# Study Guide: A Nanobody on a Ferredoxin

The target is a ferredoxin from Candidatus Woesearchaeota, a member of a family of small iron-sulfur proteins that carry electrons. The binder is a nanobody of 122 residues, numbered here sequentially along the chain.

Target sequence: MGAVKFKDTVIPVEDGEPIRDACEQLGVPFGCRSGLCGTCMITIEEGENNLTELTPEEESMDRDRKHRLACQTQIRQNSITITFDEV

Starting binder sequence: QVQLQESGGGLVQAGDSLRLSCTTSGSISSFYLVGWFRQAPGEEREFGASILSSGRTVYADSVKGRFTISRDNAKNTVYLQMNSLKAEDTAVYYCAAYELNYRTRTLRKEYWGQGTQVTVSS

A model of the two together, with the target as the first chain:
């Protein structure tokens, strides 16, 4: 059982599951639901190695293992700590 | 205060072309990402196309090959050239712009226009 952490808030995410819904609950902006628009940018403060590999979509948006698109990212195991600017 | 203004919408027939414009009151070059989104009545807003500060473009599959996004920094304007329009392209088209927080490499400050109606009759 993993989690997505932001400030004092912890939202559980099962191993192997997308982080999209947890990040949306935390206030990460989603300009669309398709995952192509690139608006769901987050920074991984801790736990970047607990995430799935970058997708081709993320590579096209100049993402790296600490700067992910929430809509493209899954937890493999354990937890992550994120940050983002609230819009 | 940054403002976005869309223009160029209208009523056209299937197969026609339209060019939408999104003009900013500030410098368009200050945005990391400018995109076009669309929303038909009763549906969720849908991503259409975006252009990054680098000039890289991204398109939804439904418009790829028919729509072209471009930017003119001197005019503070982003364009959406829509060719081979179909009835399913009927929607209100919104321009959105995003600044990047370079420290965190996340989007900050989100700006939206009021939308421009595109109606494609068959």
């Amino acid at each position: 059982m993993g989690a997505v952490k932001f400030k004092d808030t912890v939202i559980p995410v099962e191993d192997g599951e997308p982080i999209r819904d947890a990040c949306e609950q935390l206030g990460v902006p989603f300009g669309c639901r398709s995952g192509l628009c690139g608006t769901c940018m987050i920074t991984i403060e801790e736990g970047e190695n607990n995430l799935t590999e970058l997708t081709p979509e993320e590579e096209s948006m100049d993402r790296d293992r600490k700067h992910r698109l929430a809509c493209q990212t899954q937890i493999r195991q354990n937890s992550i700590t994120i940050t983002f600017d609230e819009v | 205060q940054v403002q976005l203004q869309e223009s160029g919408g209208g009523l056209v027939q299937a197969g026609d072309s339209l060019r939408l414009s999104c003009t900013t009151s500030g410098s368009i070059s200050s945005f990391y990402l400018v995109g076009w989104f669309r929303q038909a009545p009763g549906e969720e807003r849908e991503f259409g196309a975006s252009i990054l500060s680098s000039g890289r473009t991204v398109y939804a599959d439904s418009v790829k090959g028919r729509f072209t996004i471009s930017r003119d920094n001197a005019k503070n304007t982003v364009y959406l050239q829509m060719n081979s329009l179909k009835a399913e392209d009927t929607a209100v088209y919104y321009c959105a712009a995003y600044e990047l927080n370079y420290r965190t490499r996340t989007l900050r400050k989100e700006y939206w226009g009021q939308g421009t109606q595109v109606t494609v009759s068959s």

Every structure and binding outcome below is computed, not measured; plausible as they may look, they remain predictions.

The target site combines greasy and charged patches. M41, I42 and T43 lie on a strand, with H67 and T83 on strands nearby. E59, S60 and M61 belong to a helix, while L36, C37, G38, T39, D62, R63, F84 and D85 sit in loops. In the starting model, the binder's CDR3 does most of the work: Y98 rests on T39, L107 covers T39 and M41, N101 hydrogen-bonds to D85, and R105 reaches D62, R63, D64 and H67. From CDR2, L52 meets M61 and R56 pairs with D62. Y32 in CDR1 covers M41, and framework residues F37 and F47 lie against C37 and its surroundings.

Each candidate below is compared with the incumbent, the best design so far. Try to answer each question before reading on.

## 1. Y98T and L107Y

Does the double substitution Y98T and L107Y, both in CDR3, strengthen how the binder holds onto the target?

Prediction: No, binding is expected to get weaker, and the starting design remains the incumbent. Y98 packs against the target's T39, and L107 against T39 and M41. The model places neither T98 nor Y107 reliably, so their new contacts are unknown. Losing the aromatic ring at 98 may contribute, but the pair cannot be split.

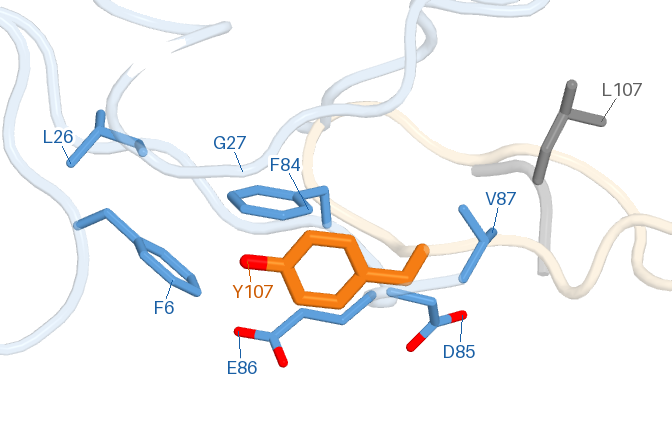
Close-up of L107Y laid onto the earlier design's pose, with the old side chain gray, the new one orange and target residues including F84, D85 and V87 blue. Throughout, dashed lines are the polar contacts of just the one model drawn; the text counts only contacts that most of the models share.

## 2. T104N and R105Q

If it isn't too much trouble, could you say whether T104N with R105Q, neighbors in CDR3, is likely to hurt the interaction with the target?

Prediction: No, the interaction probably stays about the same, so the incumbent is kept. T104 makes a hydrogen bond to T43 through its own backbone. R105 has a richer set of contacts, including a salt bridge with D64 and a hydrogen bond to H67, but it also sits near the like-charged R63. The poses of N104 and Q105 are uncertain. Perhaps removing a positive charge near R63 offsets the lost salt bridge.

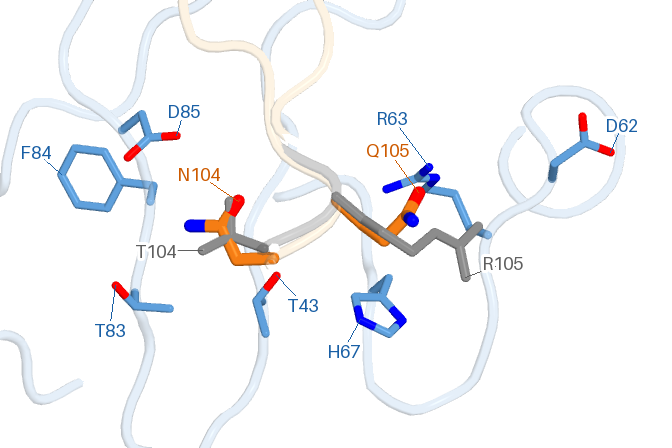
Close-up of R105Q and T104N, with target residues including T43, D62, R63 and H67.

## 3. R56K and N101S

Tell me what R56K in CDR2, combined with N101S in CDR3, does to affinity for the target.

Prediction: It raises it, and both substitutions carry forward into a new incumbent. In the old model, R56 packs on S60, hydrogen-bonds to that residue's backbone and forms a salt bridge with D62. K56 keeps only the packing on S60. N101 both packs on D85 and hydrogen-bonds to it; S101 retains the hydrogen bond. Elsewhere, the binder's R103 gains a salt bridge with D85. That new pairing of opposite charges may help compensate, though the credit cannot be divided between the two substitutions.

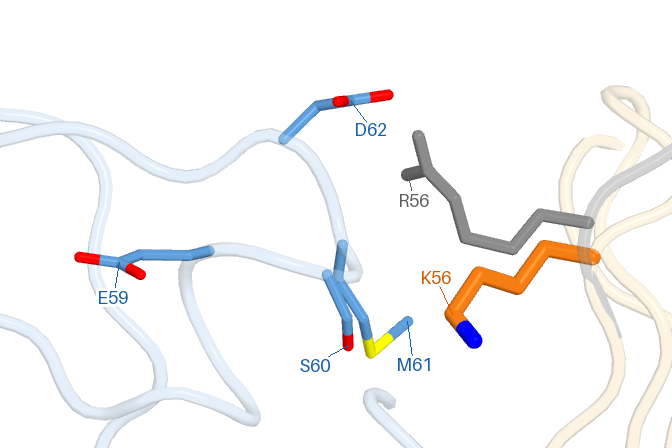
Close-up of R56K, with target residues E59, S60, M61 and D62.

## 4. V58I and T104Y

Would the variant with V58I in CDR2 and T104Y in CDR3 bind the target better or worse than the incumbent?

Prediction: Worse than the incumbent, which stays in place. V58 packs on L36. T104 now does more than in the starting model: besides its backbone hydrogen bond to T43, it packs on T83 and D85 and hydrogen-bonds to D85. Neither I58 nor Y104 has a dependable pose. Tyrosine is much larger than threonine and may fit poorly, but this pair alone cannot assign the blame.

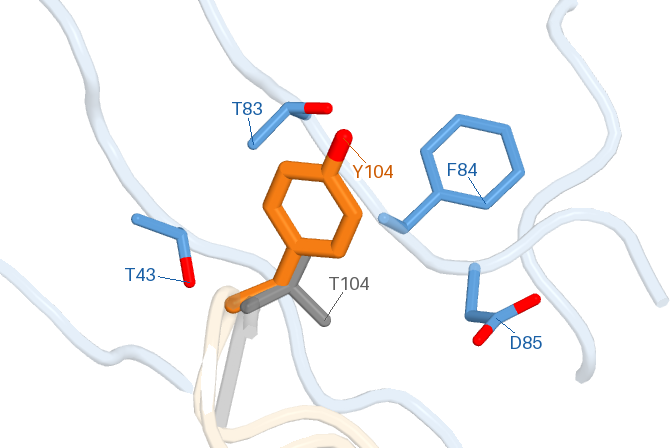
Close-up of T104Y, with target residues T43, T83, F84 and D85.

## 5. Y98G and R108K

Real talk: is Y98G with R108K, both in CDR3, bad news for binding?

Prediction: Yes, binding is expected to suffer, and the incumbent is unchanged. Y98 lies on T39 and R108 lies on D85. The model gives no trustworthy placement for either G98 or K108. Lysine preserves the positive charge at 108, whereas glycine has no side chain to cover T39, so the change at 98 is the more likely culprit. That remains an inference, since the two were made together.

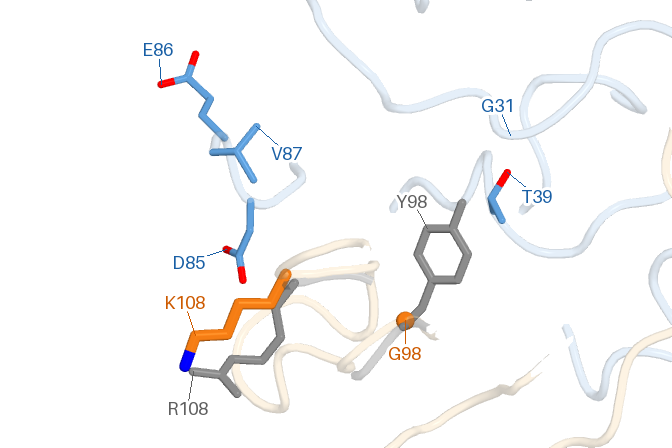
Close-up of R108K and Y98G, with target residues including T39, D85 and V87.

## 6. Y98S and L107W

Would Y98S plus L107W, again in CDR3, likely compromise the hold of the binder on the target?

Prediction: Yes, and by a large margin; the incumbent stands. Y98's packing on T39 and L107's packing on T39 and M41 are both put at stake. S98 and W107 are poorly resolved in the model. Serine is small and polar where tyrosine offers a ring, while tryptophan is far bulkier than leucine. Either mismatch could matter, and the result does not tell them apart.

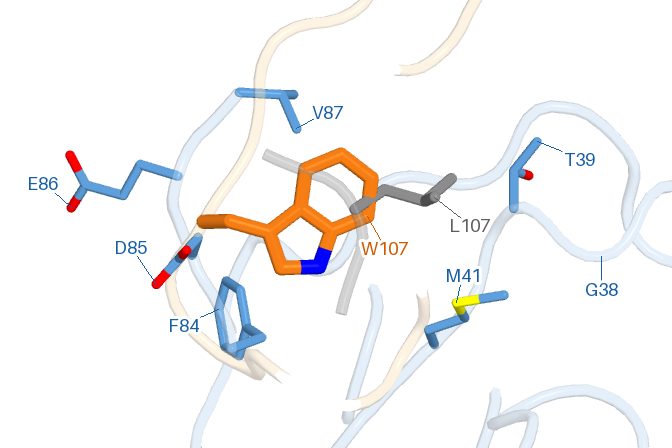
Close-up of L107W laid onto the earlier design's pose, with target residues including T39, M41, F84 and D85.

## 7. T104Y

Does T104Y, now made alone in CDR3, strengthen how the binder holds onto the target?

Prediction: No, binding is expected to weaken, and T104 stays in the incumbent. The residue's backbone bonds to T43, while its side chain reaches T83 and D85, including a hydrogen bond to D85. Y104 again lacks a settled pose. With no partner substitution, the expected loss belongs to this position; the extra bulk of tyrosine is a reasonable explanation.

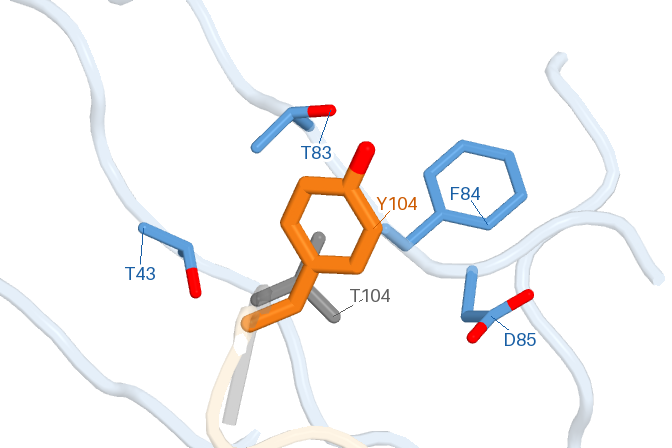
Close-up of T104Y in the single-substitution candidate, with target residues T43, T83, F84 and D85.

## 8. Y32D and L107V

If it isn't too much trouble, could you say whether Y32D in CDR1 with L107V in CDR3 is likely to hurt the interaction?

Prediction: Yes, it likely hurts it, and neither substitution is kept. Y32 packs on M41 and hydrogen-bonds to the backbone of M61. L107 covers T39 and M41. The replacements, D32 and V107, cannot be placed with confidence. Aspartate puts a negative charge where an aromatic ring meets greasy M41, a likely poor match, but the smaller valine may also contribute.

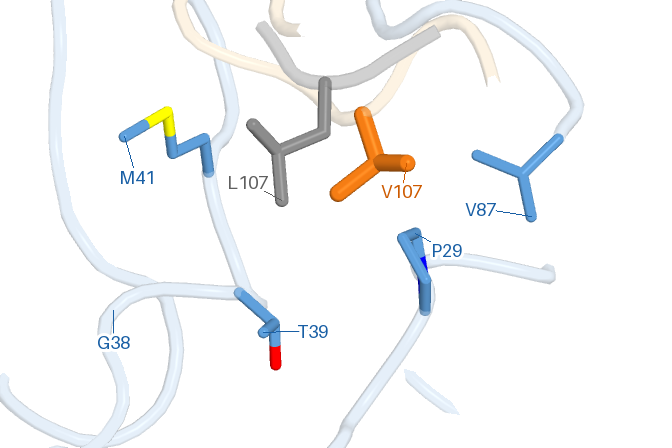
Close-up of L107V laid onto the earlier design's pose, with target residues including P29, G38, T39 and M41.

## 9. L100V

Tell me what L100V, a single substitution in CDR3, does to affinity for the target.

Prediction: It raises it, by a large margin, and L100V joins the incumbent. L100 makes only slight contact with M41, whereas V100 packs firmly on it. Around it, Y32 gains packing on M61, L52 gains packing on D62, and S54 gains a hydrogen bond to D62. There are costs: L33 leaves G38, F47 leaves C32, and R105 loses its hydrogen bond to the backbone of D62. The smaller hydrophobic side chain may let the loop settle better against the target.

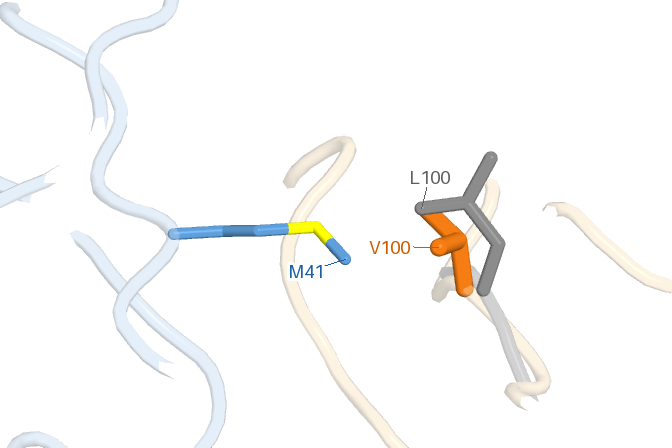
Close-up of L100V, with target residue M41.

## 10. T104Y

Would the T104Y variant of this new incumbent bind the target better or worse?

Prediction: Much worse than the incumbent, which keeps its threonine. T104 still makes its backbone hydrogen bond to T43, hydrogen-bonds to D85, and packs on F84 and D85. The new tyrosine has no reliable pose, so the fate of those contacts is unclear. The size mismatch remains a plausible reason, and L100V has not made the change acceptable in the predictions.

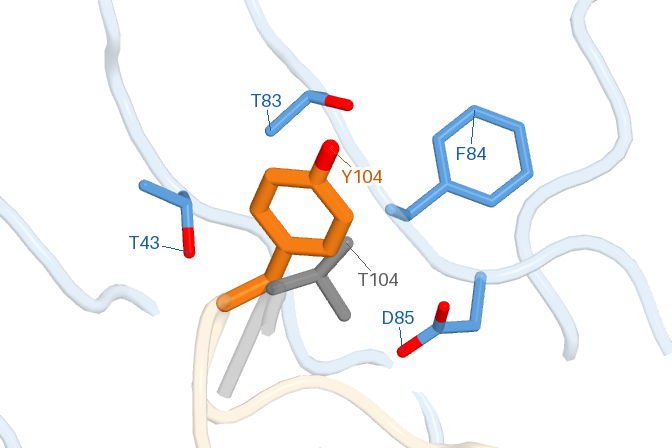
Close-up of T104Y in the L100V background, with target residues T43, T83, F84 and D85.

## 11. Y98F and R103N

Real talk: is Y98F with R103N, both in CDR3, bad news for binding?

Prediction: Yes, binding is expected to suffer badly, and the incumbent holds. Y98 packs on G38 and T39 and hydrogen-bonds to the backbone of C37; F98 packs only on T39. R103 has a salt bridge with D85, while N103 has no lasting contact. R105 gains bonds to D62, R63 and D64, but E44 loses its salt bridge with R33 and T104 its packing on D85. The likely cost is lost polar and charged pairing, though the two substitutions are not separated.

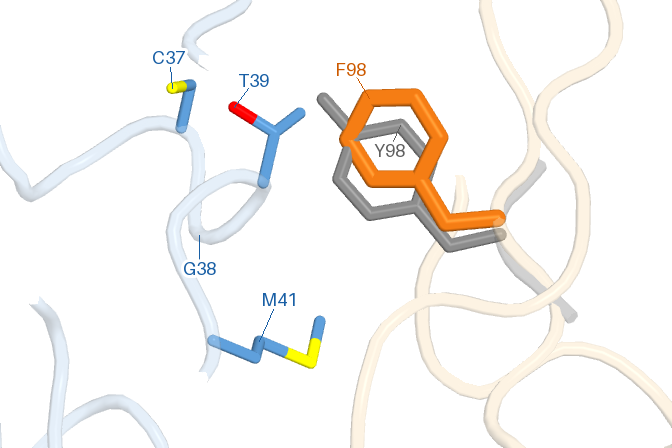
Close-up of Y98F, with target residues C37, G38, T39 and M41.

## 12. Y98K and S101T

Would Y98K with S101T, two more CDR3 changes, likely compromise the binder's hold on the target?

Prediction: Yes, severely, so neither is carried forward. Y98 touches G38 and T39 and bonds to the backbone of C37, while S101 hydrogen-bonds to D85. Both K98 and T101 are modelled without a clear position. Threonine keeps serine's hydroxyl, but lysine swaps an aromatic ring for a flexible charged chain, which may suit this patch poorly. The pairing leaves that unproven.

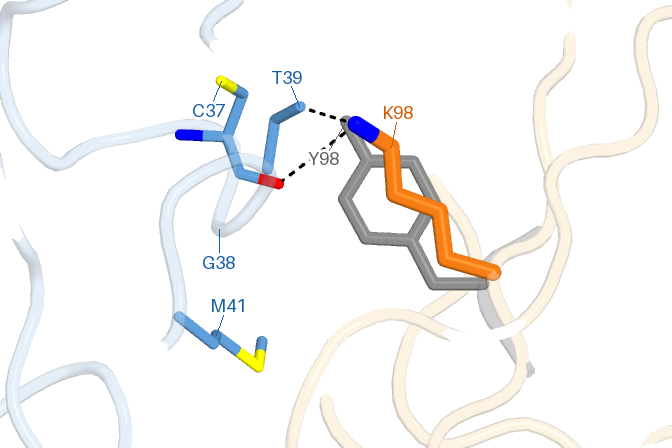
Close-up of Y98K, with target residues C37, G38, T39 and M41.

## 13. V58I

Does V58I, made alone in CDR2, strengthen how the binder holds onto the target?

Prediction: No, binding is expected to get weaker, and V58 stays. Both V58 and I58 pack on L36, S60 and M61. The candidate even gains packing of L33 on M61, plus a backbone hydrogen bond from R105 to R63 and a salt bridge from R105 to D64. The contacts therefore do not explain the decline.

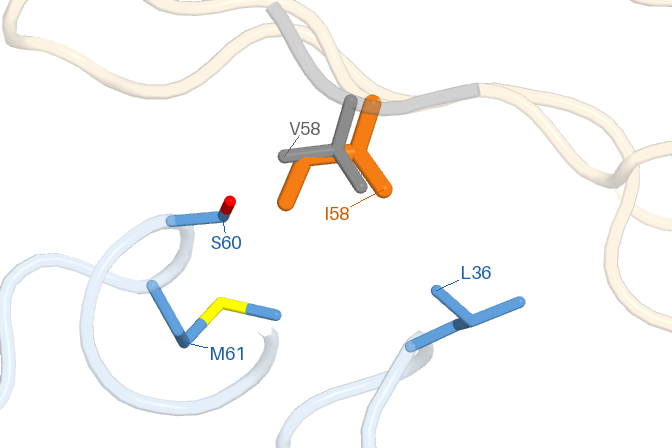
Close-up of V58I, with target residues L36, S60 and M61.

## 14. S54N and Y98H

If it isn't too much trouble, could you say whether S54N in CDR2 with Y98H in CDR3 is likely to hurt the interaction?

Prediction: Yes, it likely does serious harm, and the incumbent remains. S54 hydrogen-bonds to D62; Y98 packs on G38 and T39 and bonds to the backbone of C37. N54 and H98 both have uncertain placements. Histidine is aromatic but smaller and more polar than tyrosine, so it may cover this surface less well. S54N could share the blame.

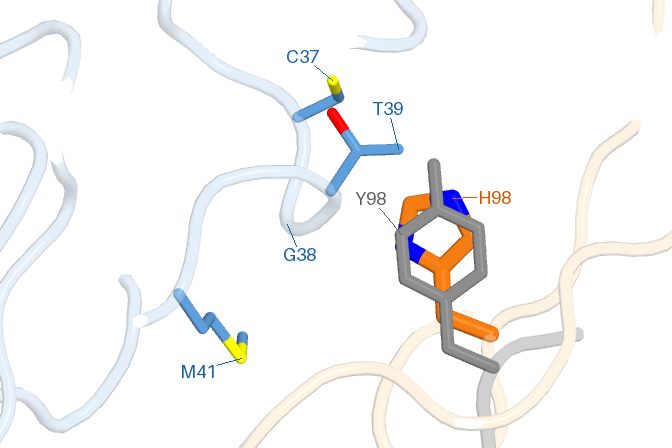
Close-up of Y98H, with target residues C37, G38, T39 and M41.

## 15. L52Y

Tell me what the single CDR2 substitution L52Y does to affinity for the target.

Prediction: It lowers it greatly, and L52 is retained. L52 packs on M61 and D62 beside the target's helix. Y52 has no dependable position in the model. Because this change stands alone, the expected loss can be assigned to it. Tyrosine is bulkier and more polar than leucine, so a poorer fit against M61 is a fair inference.

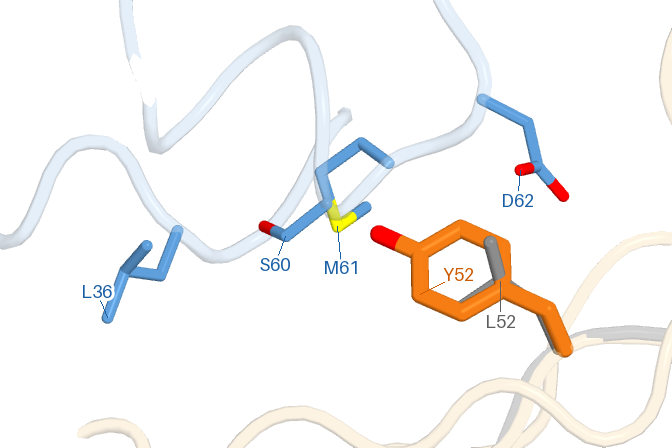
Close-up of L52Y laid onto the earlier design's pose, with target residues L36, S60, M61 and D62.

## 16. V58I and L107Y

Would the variant with V58I in CDR2 and L107Y in CDR3 bind the target better or worse than the incumbent?

Prediction: Far worse than the incumbent, which is unchanged. I58 keeps S60 and M61 but loses L36. Y107 keeps T39, trades M41 for P29, and gives up leucine's hydrophobic cover of M41. F37 also leaves C37, E44 loses its salt bridge with R33, and Y98 loses its bond to the backbone of C37. V58I alone is predicted to do less damage against this same incumbent, which suggests that L107Y adds harm.

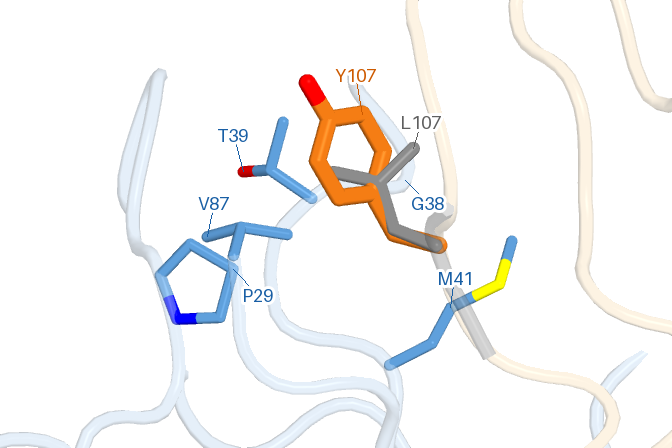
Close-up of L107Y, with target residues including P29, G38, T39 and M41.

## 17. Y102E and R105K

Real talk: is Y102E with R105K, both in CDR3, bad news for binding?

Prediction: No, good news: binding is expected to rise, and both substitutions enter the incumbent. Neither Y102 nor E102 has a lasting contact with the target. R105 and K105 both pack on H67, and lysine keeps the positive charge. The only other recorded change is a loss, V58's packing on S60. The contacts do not explain the gain, nor can it be assigned to one substitution.

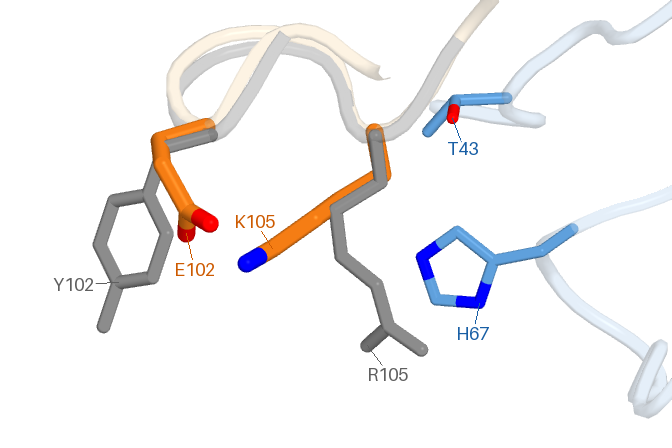
Close-up of R105K and Y102E, with target residues T43 and H67.

## 18. T104Y

Would T104Y, tried on this latest incumbent, likely compromise the binder's hold on the target?

Prediction: Yes, by a large margin, so T104 stays. This time Y104 can be placed: it keeps the backbone hydrogen bond to T43 and packs on T83, but loses threonine's packing on F84 and D85 and its hydrogen bond to D85. K105 gains a backbone bond to R63 and T106 one to D85, yet Y32 leaves R63, R103 loses its salt bridge with D85, and L107 leaves M41. Tyrosine's bulk may be what disturbs this neighborhood.

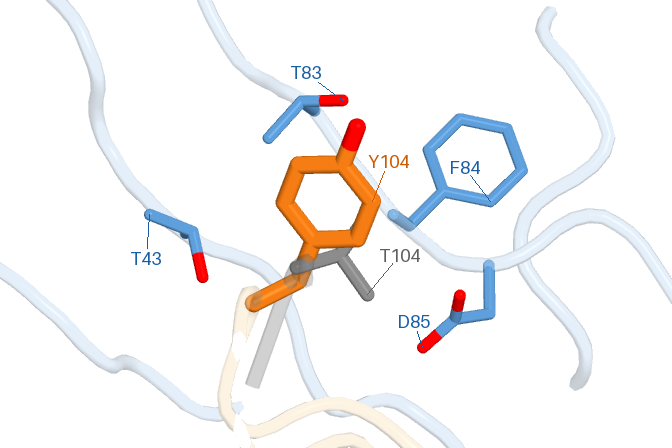
Close-up of T104Y in the latest background, with target residues T43, T83, F84 and D85.

## The design that remains

The overall best is the incumbent carrying R56K, N101S, L100V, Y102E and R105K. It is predicted to bind far better than the start, with moderate confidence in its modelled interface.

Final binder sequence: QVQLQESGGGLVQAGDSLRLSCTTSGSISSFYLVGWFRQAPGEEREFGASILSSGKTVYADSVKGRFTISRDNAKNTVYLQMNSLKAEDTAVYYCAAYEVSERTKTLRKEYWGQGTQVTVSS

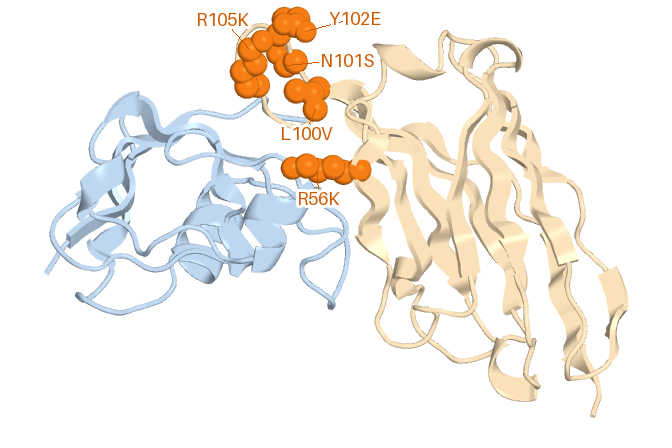
The whole final complex, with the target pale blue, the binder pale orange and the side chains that differ from the start shown as orange spheres.

## What this target wants from a binder

The predictions favor compact hydrophobic side chains facing M41 and M61. V100 has the clearest support, and L52 should not become tyrosine. V58 is preferred over isoleucine, for reasons the contacts leave open. Leucine at 107 looks best: tyrosine, tryptophan and valine all appear in losing pairs, though none was tested alone.

At 98, keep tyrosine against T39. Threonine, glycine, serine, phenylalanine, lysine and histidine all come with predicted losses, but always beside another change. Y32 likewise seems suited to M41 and M61, with aspartate there a doubtful choice.

Acidic D62 and D85 favor polar or positively charged partners. In the final model, S54 and K56 serve D62, while S101, R103 and T104 serve D85. Threonine at 104 is the firmest lesson here: tyrosine is predicted to hurt in every background, while asparagine, paired with R105Q, is roughly neutral. Lysine works at 105 beside H67, and glutamate is tolerated at 102, but their shared gain cannot be divided.

Above all, the predictions favor small, well-fitted changes and advise against forcing bulk into 52 or 104.